Tuning a minibinder against a cyanobacterial MerR regulatory protein

The site on this MerR regulatory protein from Cyanobacteriota posed a mixed chemical problem. Lysines and arginines lay among small nonpolar residues and an aromatic ring, so a partner had to accommodate both charged and greasy surface. Every structure and binding outcome described here came from computation, with nothing measured.

The target sequence was: MLKIGEAAAKSGLPVKTIRYYDDIGLLAPTVERSQSGYRLFLPQVVDRLAFIKRAQSLGLSLEEVKEILAVHDRGVLPCETVKGQIQDKIAQITEQIEQLNTLRTELQSVLSQWQEPAPEFVETTICPNLEAKRSF

The starting binder, 91 residues long, was: SEKSPEELAEDFFEMMEEMKDDLATLSKKLDSELLRKLKEKYENLVEGGIDEKAREALKNGDKETLKEYVGIMEDMQEVQAKLYKKVEENQ

The predicted pose of the binder on its target:
Amino acid sequence: MLKIGEAAAKSGLPVKTIRYYDDIGLLAPTVERSQSGYRLFLPQVVDRLAFIKRAQSLGLSLEEVKEILAVHDRGVLPCETVKGQIQDKIAQITEQIEQLNTLRTELQSVLSQWQEPAPEFVETTICPNLEAKRSF
Amino acid sequence: SEKSPEELAEDFFEMMEEMKDDLATLSKKLDSELLRKLKEKYENLVEGGIDEKAREALKNGDKETLKEYVGIMEDMQEVQAKLYKKVEENQ
């Protein structure tokens, strides 16, 4: 059994990260409690932490990682679950790119219509070019 | 999400017990200035009555004090992880 400091040394993850992963149930099958109540880890936790670290580096959420580990813990290879989550992540990123492209086009339009406002606009507006005023 | 005062206090007391056992283990495996400083810091916290202060903070629902104490223990555990890394490198 490994103490949390030993698990951190072997995995390269911070102690507080490992504690947090256990708090949210990602490490459950690899964790026991000492007689004093603190965590003890099976050696297999090191490979499990490496998997969590890899999955997070690919942009998977901890919820998505928990789903993968639940399939694995039932004795089933989670490859179809992982594939589906990656496909969903790609779709989400694609949608975000489209939204950012729309915003970029809107900003370009504001600049293409940019005009020098008459000085008296300071009395009624903050920035006429941004506040969608057409007559300067 | 955000922990209750009870959860923070439980974390703190668990980390205090774990630190005590880890310092004993590391003292058998390593002789370093960093270990000696970590032991001294732990002993000063105990002699300063941090356990009694944590119980008072829990009684008062004082999350900020309990977060501070958990933070101190977290920082000490990260130093302890570095000491375990040195033990591995010496094998």

The binder met the target mainly through its first and fourth helices. Each mutant carried two substitutions in the binder and was compared with the best design so far, initially this starting sequence.

The first mutant combined T25I and G49K. Thr25 had hydrogen-bonded to target Lys3, while Gly49 sat in a loop with no lasting target contact. My read of the prediction was a large loss in affinity. No reliable binding arrangement emerged. Isoleucine cannot make threonine's hydrogen bond, and replacing a glycine can strain a loop, but the two effects could not be separated.

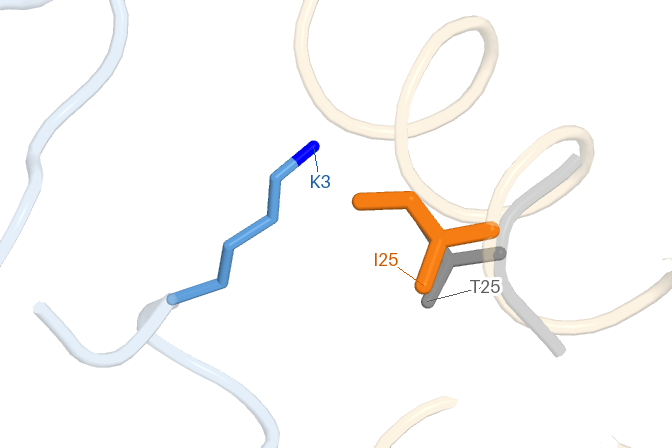
T25I near target Lys3, with the old side chain in gray, the new one in orange and target residues in blue. The close-ups each come from a single predicted structure, whose polar contacts are dashed; only those that persist from model to model count as bonds in the text.

Next came E17F and E78L. Glu17, in helix 1, had rested against target Ser36, and Glu78, in helix 4, had touched target Pro14 and Val15 while hydrogen-bonding to the backbone of Val15 and Lys16. Applied to this binder, the pair was predicted to be highly detrimental. The complex could not be placed with confidence. Leucine cannot accept hydrogen bonds from backbone amides, which may have mattered.

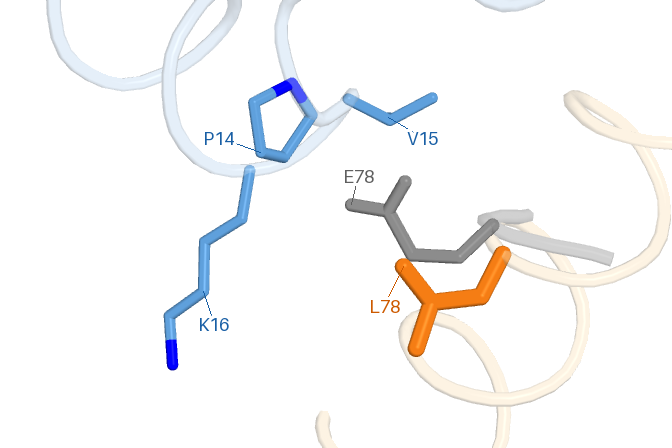
E78L beside target Pro14, Val15 and Lys16.

The third mutant carried E18D and Y84L. Glu18 had hydrogen-bonded to the backbone of target Ile4 and leaned on target Tyr38, while Tyr84 covered target Gly5 and Glu6. In this variant, the modelled hold on the target was much weaker, with no dependable pose. Aspartate keeps the charge but has a shorter reach, and leucine lacks a flat ring, so either could have spoiled the fit.

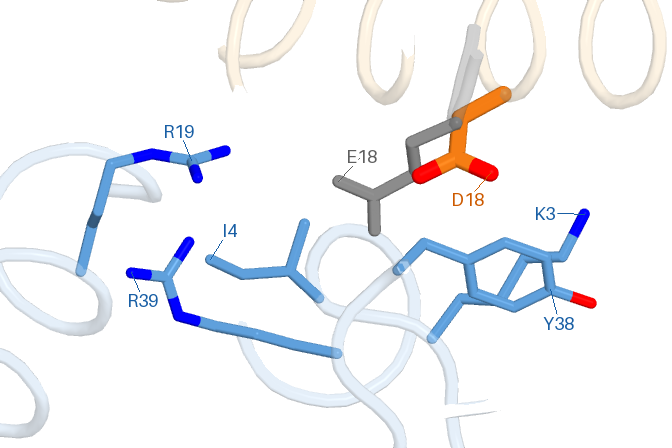
E18D among target Lys3, Ile4, Arg19, Tyr38 and Arg39.

Y84L was then paired with E74Q, whose original glutamate in helix 4 had lain against target Lys16. Under these substitutions, predicted binding was far worse, and the pose was again uncertain. The recurrence of Y84L suggested that the ring over target Gly5 mattered, although removing an acid beside a lysine could also have hurt.

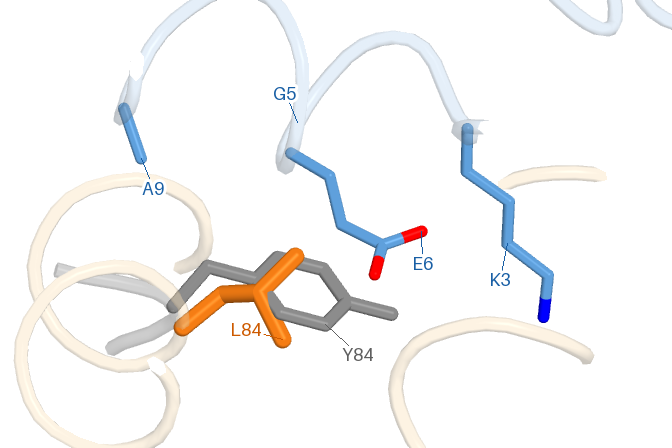
Y84L with target Lys3, Gly5, Glu6 and Ala9, overlaid on the earlier design's pose.

E18V and D22R both altered helix 1, where Glu18 had reached the backbone of target Ile4 and Asp22 had formed a salt bridge with target Lys3. The models pointed to a large drop in affinity and gave no trustworthy arrangement. Valine offers no side-chain hydrogen bond, and arginine would probably repel the lysine that aspartate had attracted.

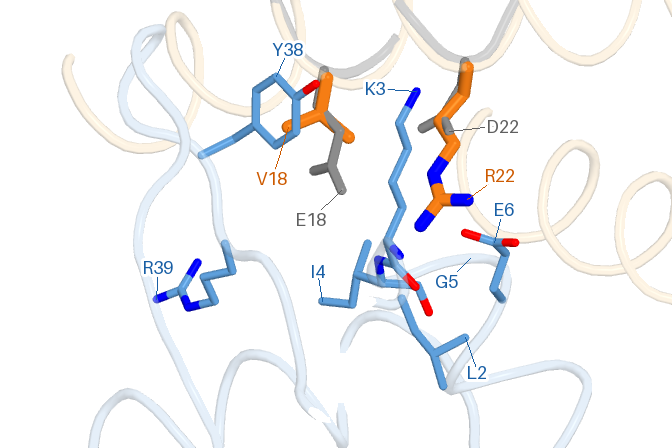
E18V and D22R with target Leu2 through Glu6, Tyr38 and Arg39, overlaid on the earlier design's pose.

The following mutant joined D21K to K85M. Asp21 had touched and hydrogen-bonded to target Tyr38, with a further backbone hydrogen bond to target Lys3, and Lys85 had rested on target Ala9. This combination was predicted to be very harmful to binding. No convincing complex formed. Methionine could plausibly cover an alanine, so the charge reversal near target Lys3 seemed the likelier cause.

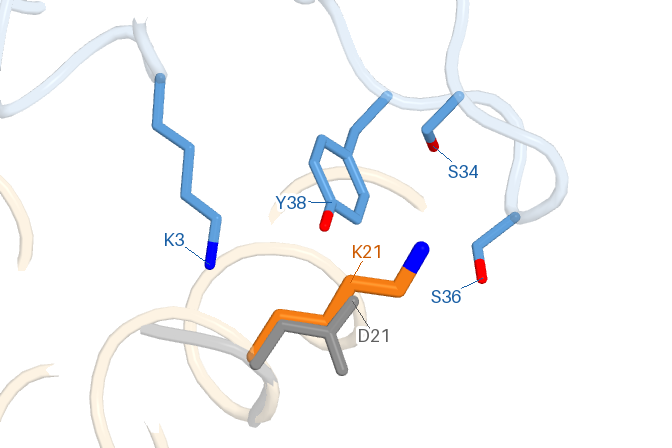
D21K with target Lys3, Ser34, Ser36 and Tyr38, overlaid on the earlier design's pose.

K3P and E14Y came next. The binder's own Lys3, in a loop, had paired with target Asp23, while Glu14 in helix 1 had paired with target Arg33 and touched Gly37. The variant's predicted grip was weaker. Pro3 made no stable contact, Tyr14 lay along target Ser36, Gly37 and Tyr38, and binder Lys85 left target Ala9. The new packing apparently did not make up for the lost charge pairs.

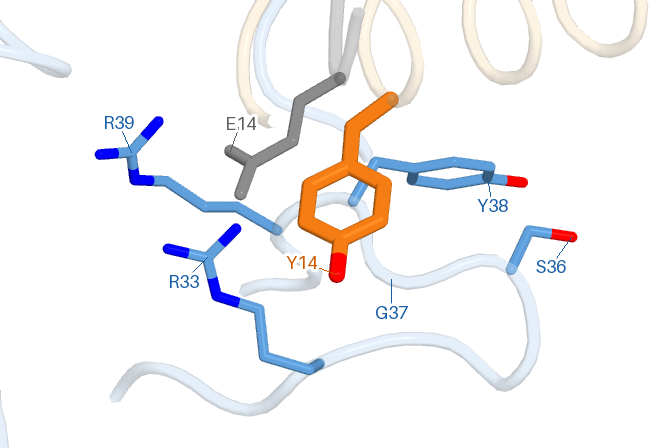
E14Y beside target Arg33, Ser36, Gly37, Tyr38 and Arg39.

Q80V and K86E changed two helix 4 residues that had made no persistent contact with the target. With them, computed binding was better, and this mutant became the best design so far. Val80 only grazed target Gly5, and Glu86 stayed clear of the target. The contacts did not explain the gain, though a more negative binder might suit this basic site.

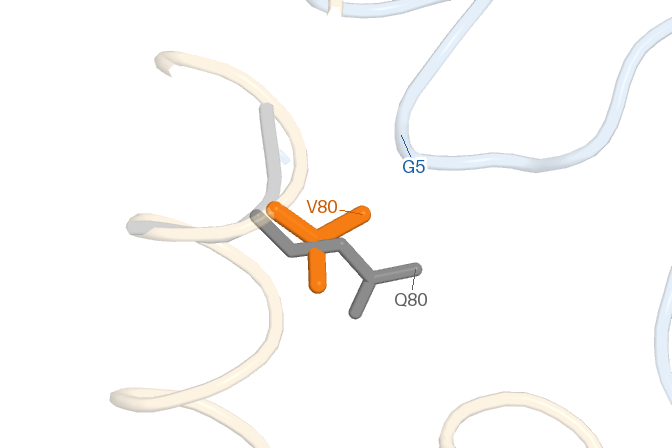
Q80V near target Gly5.

On that background came T25I and Q77L. Thr25 had hydrogen-bonded to target Lys3, and Gln77 in helix 4 had touched target Val15 and hydrogen-bonded to Arg19. I read the prediction as a gain in affinity, and both substitutions were carried forward into the new best design so far. Ile25 rested on target Lys3 and Leu77 on target Val15. Binder Asp11 gained a salt bridge with target Arg19, and binder Glu17 reached target Tyr38. Against this, binder Lys3 approached the like-charged target Arg19, and binder Asp21 lost its backbone hydrogen bond.

Leucine was plausibly a better neighbor for valine than a polar amide was, though neither substitution could take sole credit. Since T25I was tolerated here, G49K became the main suspect in the first mutant.

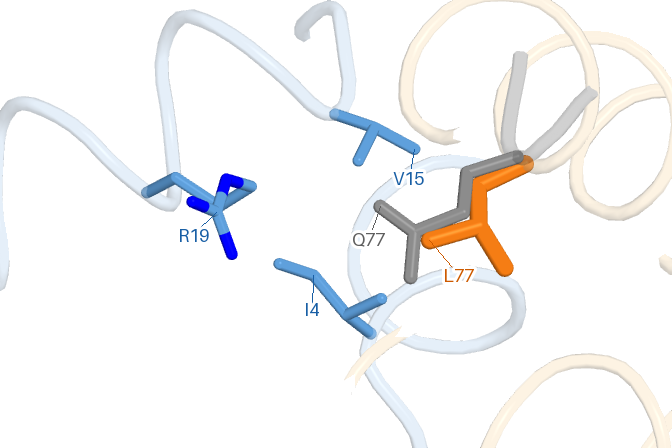
Q77L among target Ile4, Val15 and Arg19.

A81V and K85R enlarged two helix 4 residues, which had sat on target Gly5 and Ala9 respectively. Applied to this binder, they were predicted to be detrimental. Val81 spread onto target Ala8 and Ala9 as well as Gly5, and Arg85 stayed on Ala9. Binder Glu14 and Glu18 gained salt bridges, but binder Glu74 lost one that it had by then formed with target Arg19. The extra bulk may have shifted the helix, a reminder that new contacts need not mean a better fit.

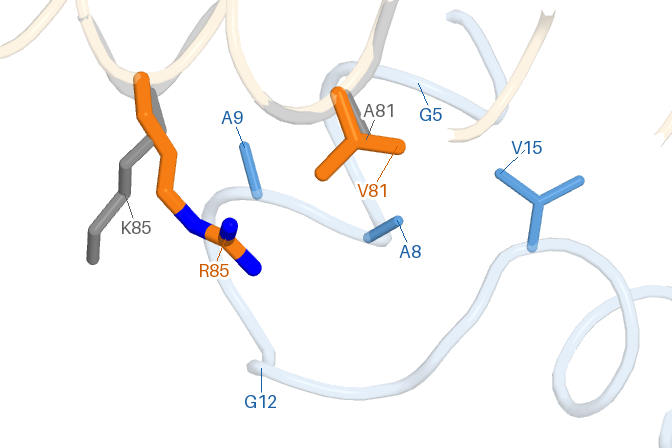
A81V and K85R with target Gly5, Ala8, Ala9, Gly12 and Val15.

Another mutant paired E14Y with A81H. Glu14 had engaged target Arg33, Gly37 and Tyr38, and Ala81 had faced target Gly5. In this variant, the computed hold was far weaker, and no pose was credible. The earlier Tyr14 mutant had still docked, so a histidine ring crowding target Gly5 was the more likely explanation.

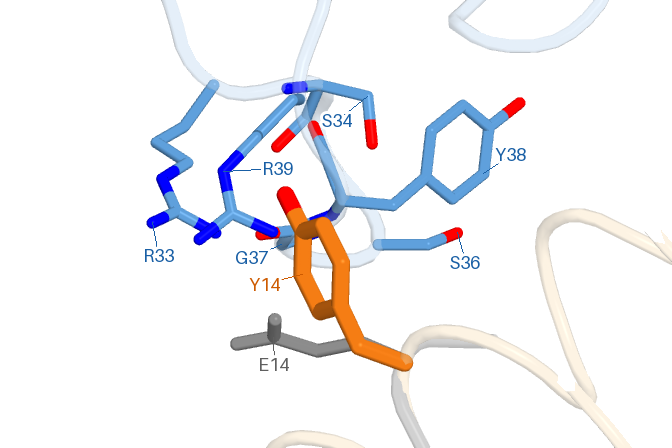
E14Y with target Arg33, Ser34 and Ser36 through Arg39, overlaid on the earlier design's pose.

I25D and E88Q replaced the isoleucine lying on target Lys3 and the helix 4 glutamate paired with target Lys10. Under this pair, predicted binding was about the same, and the mutant was not kept. Asp25 formed a salt bridge with target Lys3, while Gln88 merely brushed target Ala9 and Lys10. One charge pair may have offset the other, or neither position mattered much.

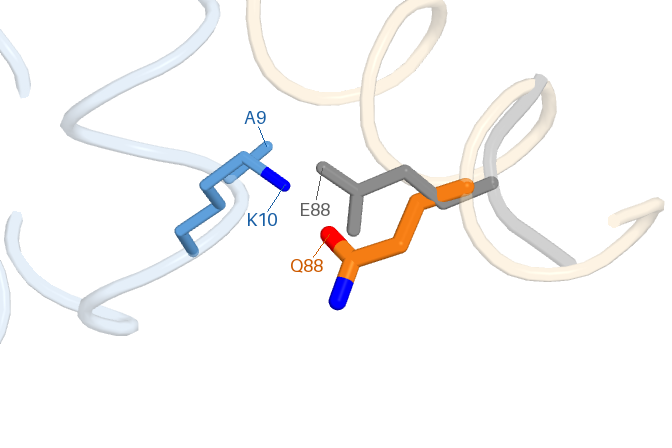
E88Q beside target Ala9 and Lys10.

L77M and Y84K followed, at the residues covering target Val15 and target Gly5 and Glu6. My read of the models was a steep loss in affinity. The binder found no well-defined position. Although lysine might have paired with target Glu6, this result, like both Y84L mutants, suggested a need for the ring. A cost from methionine could not be excluded.

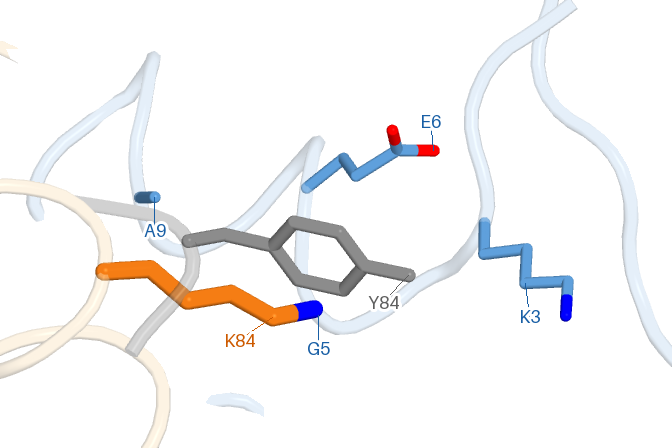
Y84K near target Lys3, Gly5, Glu6 and Ala9.

L77V and K85V put valines where leucine had met target Val15 and lysine had met target Ala9. Together they were predicted to be strongly detrimental to binding. Both valines kept those partners, while binder Glu14 gained salt bridges with target Arg19 and Arg39 but left Gly37, and binder Glu17 left target Ser36. The contacts hardly explained so large a loss. Valine's short reach and poor helix-forming tendency may have contributed.

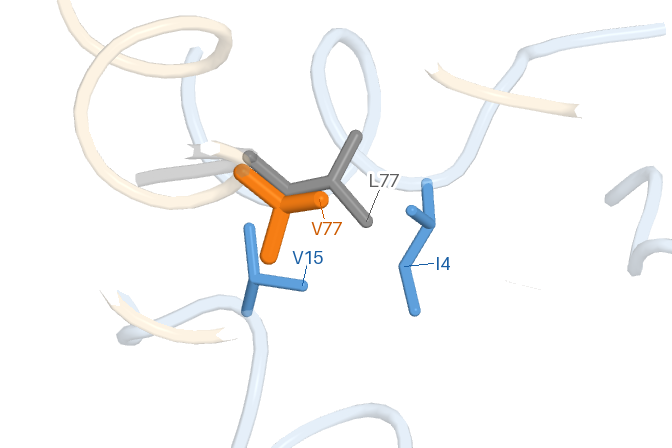
L77V beside target Ile4 and Val15.

E14Y was also tried with E17T. Glu14 had contacted target Arg33, Gly37 and Tyr38, and Glu17 had touched target Ser36 and Tyr38. The variant's modelled hold was essentially unchanged, so the best design so far stayed in place. Tyr14 covered target Ser36, Gly37 and Tyr38, Thr17 kept Tyr38, and binder Lys3 drew near target Arg39. The salt bridge to target Arg33 thus seemed replaceable, casting suspicion on K3P and A81H in the other Tyr14 mutants.

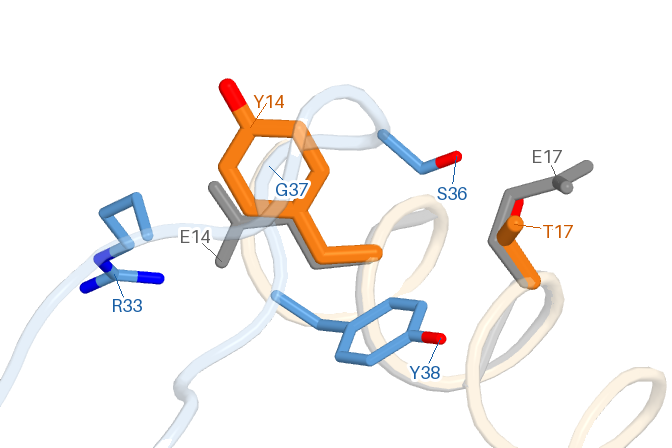
E14Y and E17T with target Arg33, Ser36, Gly37 and Tyr38.

E18Q and E78A changed the glutamates that had hydrogen-bonded to the target backbone, at Ile4 and at Val15 and Lys16 respectively. With these substitutions, predicted binding was much worse, and no reliable complex emerged. Glutamine keeps the length without the charge, and alanine keeps neither. Carboxylates are strong partners for exposed backbone amides, which probably made at least one of these hard to replace.

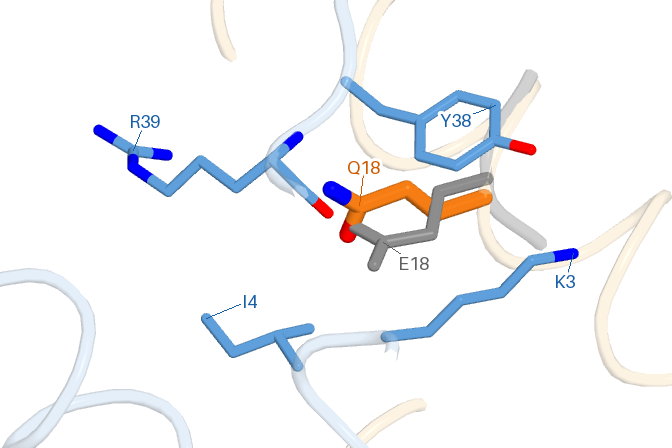
E18Q among target Lys3, Ile4, Tyr38 and Arg39.

D21R and E74K reversed two charges. Asp21 had hydrogen-bonded to target Tyr38, and Glu74 had lain against target Lys16 and Arg19, forming a salt bridge with the arginine. The prediction indicated a large fall in affinity and left the pose unresolved. Repulsion from the target's basic residues was a likely reason.

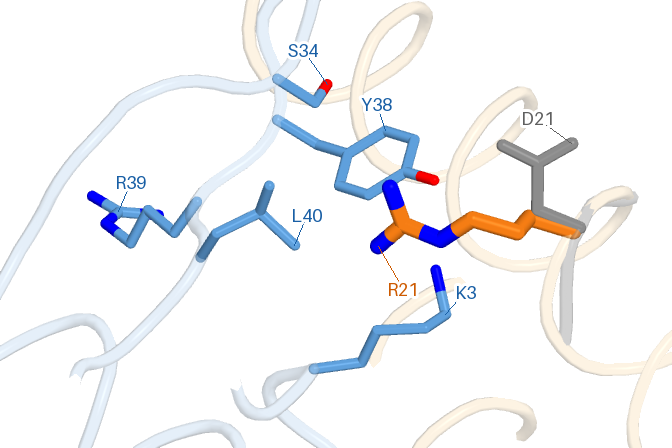
D21R with target Lys3, Ser34, Tyr38, Arg39 and Leu40, overlaid on the earlier design's pose.

E78R and K85R placed arginines where glutamate had engaged target Pro14, Val15 and Lys16 and lysine had touched target Ala9. Applied to this binder, they were predicted to be severely detrimental. Arg85 stayed on target Ala9, but Arg78 had no lasting contact. Binder Glu14 gained a salt bridge with target Arg39, and binder Glu17 left target Tyr38. Arginine donates hydrogen bonds, so it probably could not replace an acceptor facing backbone amides.

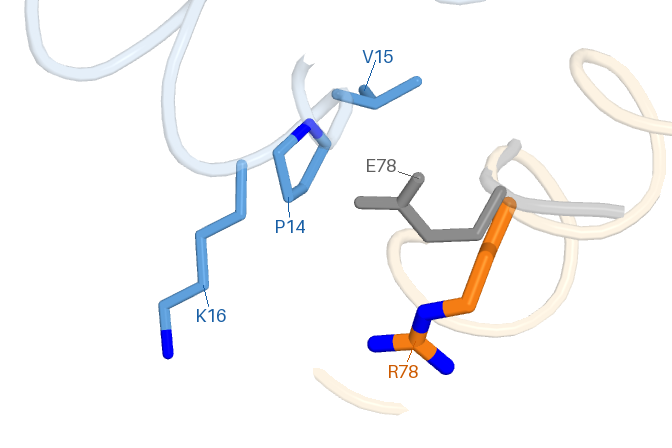
E78R beside target Pro14, Val15 and Lys16.

I25L and E74K altered the residue on target Lys3 and the acid beside target Lys16 and Arg19. In this variant, the predicted hold was far weaker, with no believable pose. Position 25 had already accepted quite different side chains, so the lysine facing basic target residues was the probable cause.

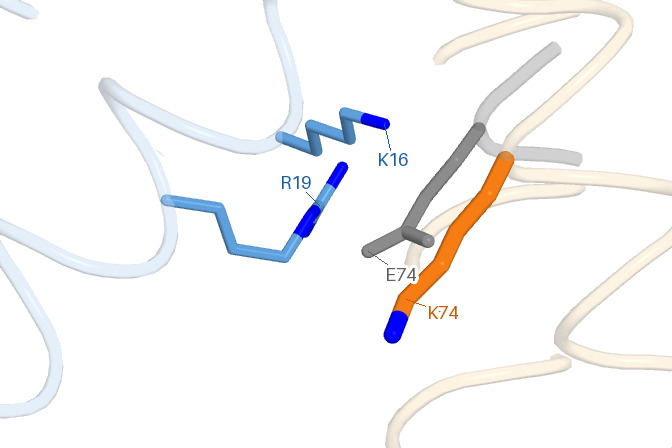
E74K near target Lys16 and Arg19.

The best design overall was the ninth mutant, carrying T25I, Q77L, Q80V and K86E. It was predicted to bind far better than the start, with a confidently modelled interface.

Its sequence was: SEKSPEELAEDFFEMMEEMKDDLAILSKKLDSELLRKLKEKYENLVEGGIDEKAREALKNGDKETLKEYVGIMEDMLEVVAKLYKEVEENQ

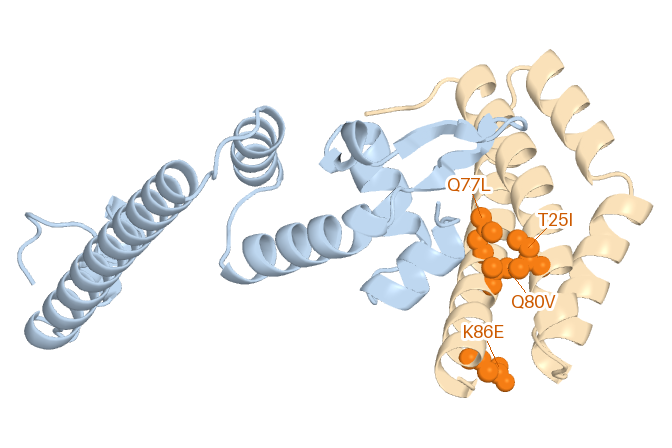
The whole final complex, with the target in pale blue, the binder in pale orange and side chains that differ from the start as orange spheres.

For this target, the predictions favored binder glutamates at 18 and 78, reaching the target backbone at Ile4 and at Val15 and Lys16. They also favored acids at binder positions 21, 22 and 74, facing target Tyr38, Lys3 and the Lys16 and Arg19 pair respectively. The nonpolar patch was best served by binder Leu77 on target Val15, a small Ala81 against target Gly5, the Tyr84 ring over target Gly5 and Glu6, and Lys85 along target Ala9. Val80 and Glu86 accompanied a predicted gain without an evident contact to explain it, while binder positions 14, 17, 25 and 88 allowed some variation.

The predictions disfavored positive charge in place of the acids at 21, 22, 74 and 78, any replacement tried for Glu18, bulk at 81, valines at 77 and 85, and loss of the ring at 84. Because substitutions always came in pairs, each of these preferences remained an inference.